# Side-chain changes in a minibinder against a CoA-binding protein

The binder covers a patch of a bacterial CoA-binding domain-containing protein where a short helix meets neighbouring strands and loops. This surface combines nonpolar side chains, exposed backbone and several charged groups.

Target sequence: MENVAVVGASPNQDRYSNKAIRMLTEYKHTPIPVAPKHKEIEGKKVYQALEDIPEKIDTVTLYLGPARQKSIIKDIIKLAPKRIIFNPGTENKNVYDQFKQAGIDVVEACTLVLLKTNQY

Starting binder, a helical design of 65 residues: DARLLIRVIVEQFPPGRFDYAANMHARHYVKQLRRRNPGITDDERERLFEELAREVKREIRKLTQ

A model of the two together, with the target as the first chain:
Amino acid sequence: MENVAVVGASPNQDRYSNKAIRMLTEYKHTPIPVAPKHKEIEGKKVYQALEDIPEKIDTVTLYLGPARQKSIIKDIIKLAPKRIIFNPGTENKNVYDQFKQAGIDVVEACTLVLLKTNQY
Amino acid sequence: DARLLIRVIVEQFPPGRFDYAANMHARHYVKQLRRRNPGITDDERERLFEELAREVKREIRKLTQ
């Protein structure tokens, strides 16, 4: 069981970030949605800033393209998760060394695939 | 189990993204394998990745014609 920040969360159930919230819950994890707007997604409180999350975060799973990642890299490092997952389309190799130097494991994978294959 | 990975990739990705998904998850699998087997060298890891990625892609093509 992990606390998982889902960065780039969406209320649209067709989006992979929404599917991830539902599947993380199904697999007994605690998804914590992070998005610039919305108060609630899938019955869960949405945080607009990573620093506002009161829980310790074990994993960050990204559903933001590289252009939108720039403003949150330092916030993620301060959050100090054990792992960051770059989902398909979010890869940003230029920042991976910053995470590794901070002791954060960098994973390029689809979170849904990891959950369904028991590789999470 | 490679069979489970193959079926999940076919389920979650459109056909034009199968090779991409295969490479991505083969790399992840080999990274986890080395974590359990720290004697694997960087060269061996790269060779295992290439071999596994080719195997996953070949098996997906068999499954999807």

All structures and binding outcomes here are computed, and none has been tested by experiment. Each mutant is made from and compared with the template, the best design so far.

## Mutant 1: R to V at position 17

Binder R17, in helix 2, only grazes target P88. What happens with valine there?

Prediction: Binding is expected to be much weaker, and the template stays. V17 has no lasting target contact, while binder Q12 loses target L112 and binder K31 loses its salt bridge to target D105. Valine is a poor helix former and may unsettle helix 2.

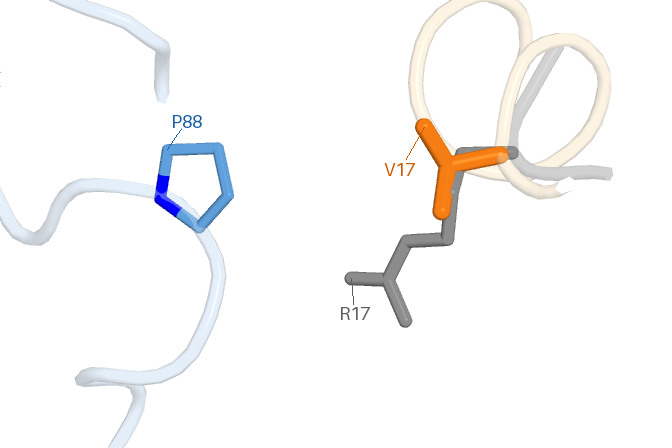
R to V at position 17 near target P88, with the old side chain gray, the new one orange and target residues blue. These views use one predicted model apiece and draw its polar contacts as dashes; the text counts only contacts that most of the models share.

## Mutant 2: Q to I at position 12

Binder Q12, in helix 1, touches target L112 and makes a backbone hydrogen bond to target Y16. How does isoleucine compare?

Prediction: Predicted affinity increases, and this mutant becomes the template. I12 keeps both contacts and adds target V113, so a nonpolar side chain probably suits this hydrophobic spot better.

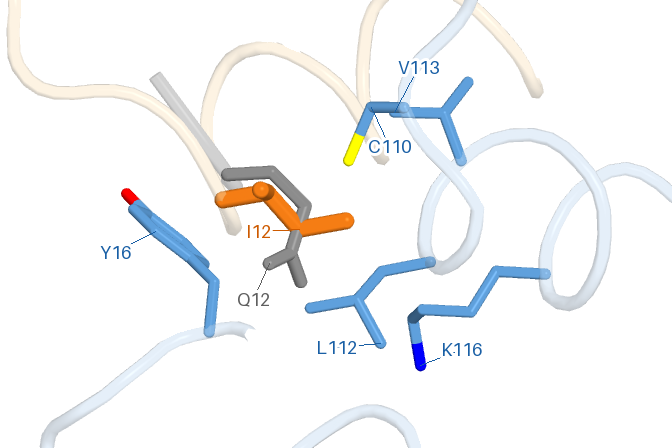
Q to I at position 12, with target Y16, L112 and V113.

## Mutant 3: I to L at position 12, R to E at position 35

Binder I12 contacts target Y16, L112 and V113, while R35, in helix 2, pairs with target D105. What do leucine and glutamate do?

Prediction: Predicted binding is essentially unchanged, so neither is kept. L12 reproduces the isoleucine's contacts. E35 puts a like charge near target D105, perhaps tolerated because it lies at the interface's edge.

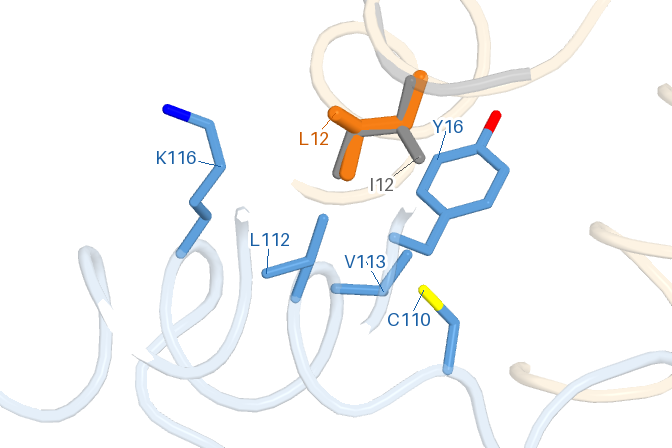
I to L at position 12, with target Y16, L112 and V113.

## Mutant 4: M to V at position 24, H to V at position 25

In helix 2, binder M24 rests on target P88, E108 and A109. Its neighbour H25 meets target A109, C110 and V113 and hydrogen-bonds to the C110 backbone. How do two valines fare?

Prediction: Predicted affinity decreases sharply, and the template stands. The binder can no longer be placed reliably. Shorter reach or a less stable helix could be responsible, but the two changes cannot be separated.

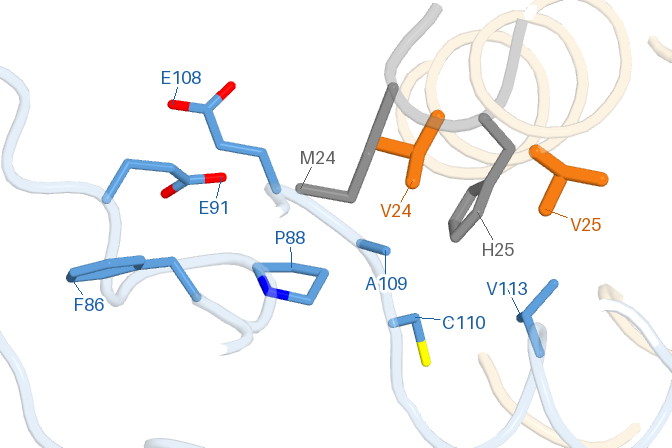
M to V at position 24 and H to V at position 25, with target P88, A109 and C110.

## Mutant 5: I to A at position 6

Binder I6, in helix 1, makes no consistent contact with the target. What follows from shortening it to alanine?

Prediction: This mutant is expected to be a stronger binder and becomes the template. A6 also stays off the target, and binder Y20 loses its hydrogen bond to the target G89 backbone. The contacts do not explain the gain.

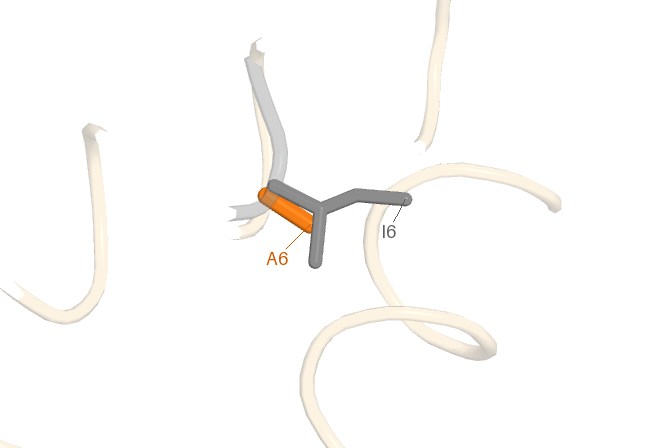
I to A at position 6, with no target residue close enough to draw.

## Mutant 6: Y to R at position 20, H to S at position 25

Binder Y20, in helix 2, lies against target P88 and hydrogen-bonds to target E91. Binder H25 covers target A109, C110 and V113. What do arginine and serine bring?

Prediction: Predicted binding is reduced, and both are dropped. R20 forms a salt bridge with target E91, but S25 merely brushes target V113. Losing the histidine's contacts is a plausible cause, though not isolated here.

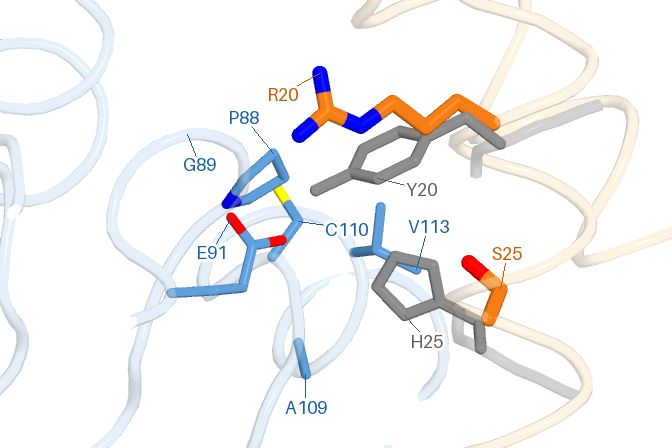
Y to R at position 20 and H to S at position 25, with target E91, C110 and V113.

## Mutant 7: H to R at position 25

Binder H25 sits against target A109, C110 and V113, bonding to the C110 backbone. What if it alone becomes arginine?

Prediction: A far weaker binder is expected, with no dependable bound arrangement, so H25 stays. Together with the valine and serine mutants, this suggests that the site favors a compact ring able to both pack and hydrogen-bond.

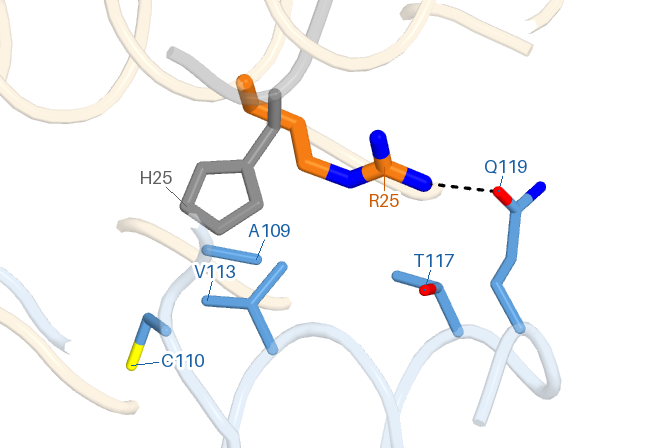
H to R at position 25, with target A109, C110 and V113.

## Mutant 8: V to M at position 8, Y to F at position 20

Binder V8, in helix 1, touches target V113, K116 and T117, while binder Y20 engages target P88 and E91. How do methionine and phenylalanine compare?

Prediction: Predicted affinity decreases, leaving the template as it is. M8 loses target V113. F20 keeps target P88 but lacks the hydroxyl that bonds to E91. Either loss could contribute.

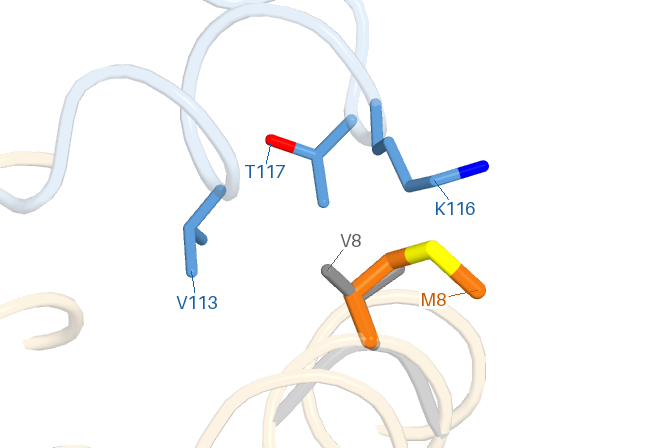
V to M at position 8, with target V113, K116 and T117.

## Mutant 9: K to M at position 31

Binder K31, in helix 2, hydrogen-bonds to the target V106 backbone. What is the effect of methionine?

Prediction: Modelled binding is about the same, and K31 stays. M31 has no persistent target contact, suggesting that the lysine's bond contributes little.

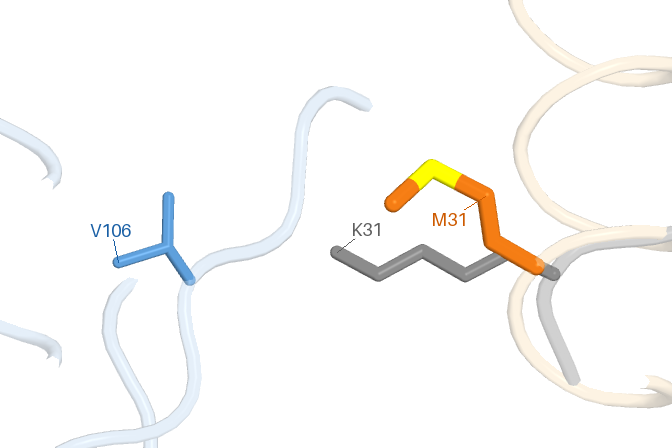
K to M at position 31, with target V106.

## Mutant 10: I to K at position 12, Y to A at position 20

Binder I12 nestles against target L112 and V113, and binder Y20 reaches target P88 and E91. What happens with lysine and alanine?

Prediction: Predicted binding is greatly reduced, and neither is carried forward. K12 retains only the backbone bond to target Y16, and A20 has no regular contact. Both helices lose packing, probably explaining the drop, though each change's share is unknown.

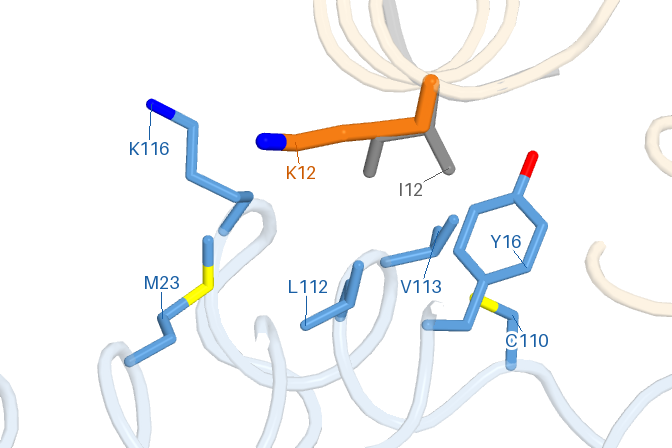
I to K at position 12, with target Y16, L112 and V113.

## Mutant 11: F to Y at position 13, H to M at position 28

Binder F13, in a loop, touches target P88 and C110, while H28, in helix 2, meets target V107 and L114. How do tyrosine and methionine fare?

Prediction: The mutant is expected to be a weaker binder and is set aside. Y13 adds target V113, but M28 loses target L114, and binder H25 loses its bond to the target C110 backbone. These losses may outweigh the gain, but neither change can be singled out.

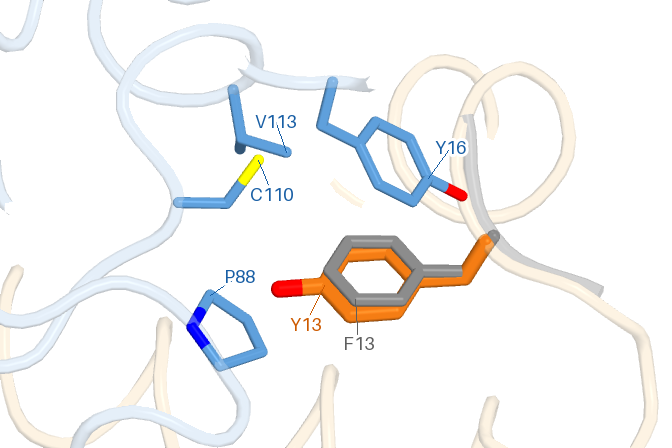
F to Y at position 13, with target P88, C110 and V113.

## Mutant 12: R to K at position 35

Binder R35 forms a salt bridge with target D105. How does lysine behave?

Prediction: Predicted affinity holds roughly steady, and R35 remains. K35 makes the same bridge, as its shared positive charge would suggest.

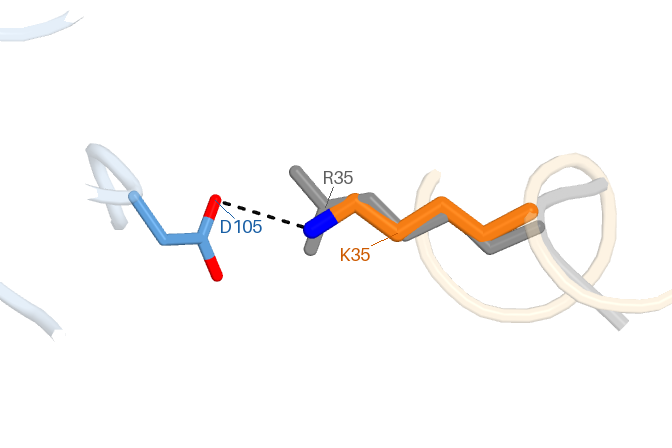
R to K at position 35, with target D105.

## Mutant 13: F to I at position 13

The ring of binder F13 rests on target P88 and C110. What does isoleucine do there?

Prediction: Predicted binding is practically unchanged, so the template keeps F13. I13 holds target C110 and trades P88 for V113, apparently a comparable nonpolar contact.

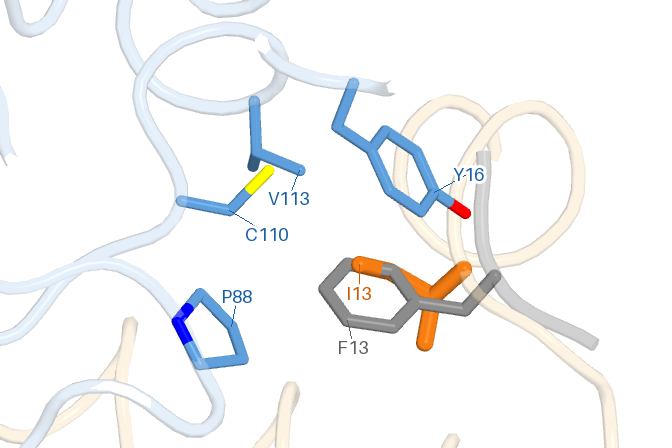
F to I at position 13, with target P88, C110 and V113.

## Mutant 14: D to M at position 1, R to E at position 45

Neither binder D1, at the chain's start, nor R45, in helix 3, consistently touches the target. What follows from methionine and glutamate?

Prediction: Predicted binding is improved, and both changes enter the template. M1 just skims target Q119, and E45 stays off the target. Binder Y20 regains its bond to target G89, and binder H28 trades target V107 for A109 and a hydrogen bond to Q119. Binder K31 releases target V106. The benefit may be indirect and cannot be assigned to either change.

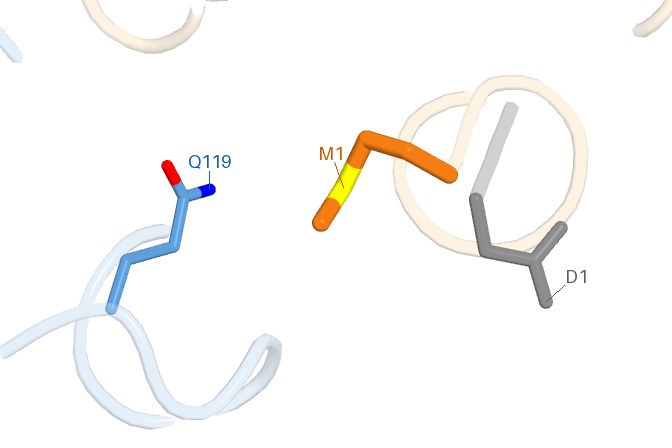
D to M at position 1, with target Q119.

## Mutant 15: Y to K at position 20

Binder Y20 touches target P88 and hydrogen-bonds to target G89 and E91. How does lysine compare?

Prediction: Computed affinity is similar, and Y20 is retained. K20 exchanges those contacts for a salt bridge to target E91, which may compensate.

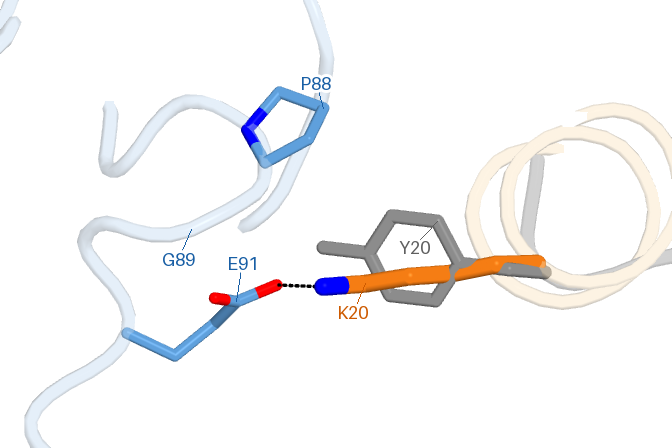
Y to K at position 20, with target P88, G89 and E91.

## Mutant 16: E to D at position 11, Y to H at position 20

Binder E11, in helix 1, pairs with target K116, while binder Y20 contacts target P88, G89 and E91. What do aspartate and histidine do?

Prediction: Predicted binding is effectively unchanged, and neither is adopted. D11 keeps the salt bridge and H20 hydrogen-bonds to target E91, so preserving these polar links seems to suffice.

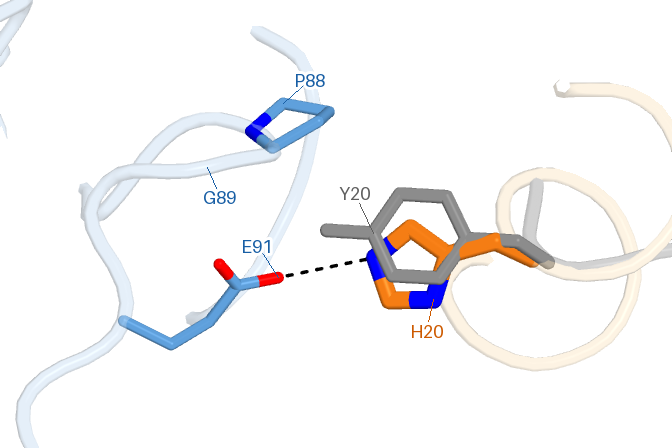
Y to H at position 20, with target P88, G89 and E91.

## What this target wants from a binder

The best design is mutant 14, expected to be a much stronger binder than the start. It carries D to M at position 1, I to A at position 6, Q to I at position 12 and R to E at position 45.

Final sequence: MARLLARVIVEIFPPGRFDYAANMHARHYVKQLRRRNPGITDDEEERLFEELAREVKREIRKLTQ

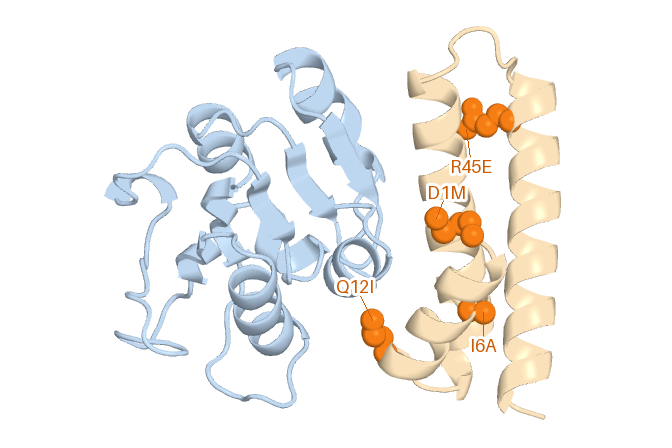
The final complex, with the target pale blue, the binder pale orange and side chains that differ from the start as orange spheres.

The predictions favor nonpolar cover for the target surface around C110, L112 and V113: valine at binder position 8, isoleucine or leucine at 12, and phenylalanine or isoleucine at 13. In binder helix 2, they favor H25 bonded to the target C110 backbone, flanked by M24 and H28, although those two, like V8, are varied only in paired changes.

Binder position 20 appears to need a polar partner for target E91, with tyrosine, lysine and histidine all serving. Either acidic residue at position 11 pairs with target K116, while positions 31 and 35 are tolerant.

The predictions argue most directly against valine at binder position 17 and arginine at 25. Paired changes also caution against small side chains at 24 and 25, a charge at 12, and a residue at 20 that cannot bond to target E91.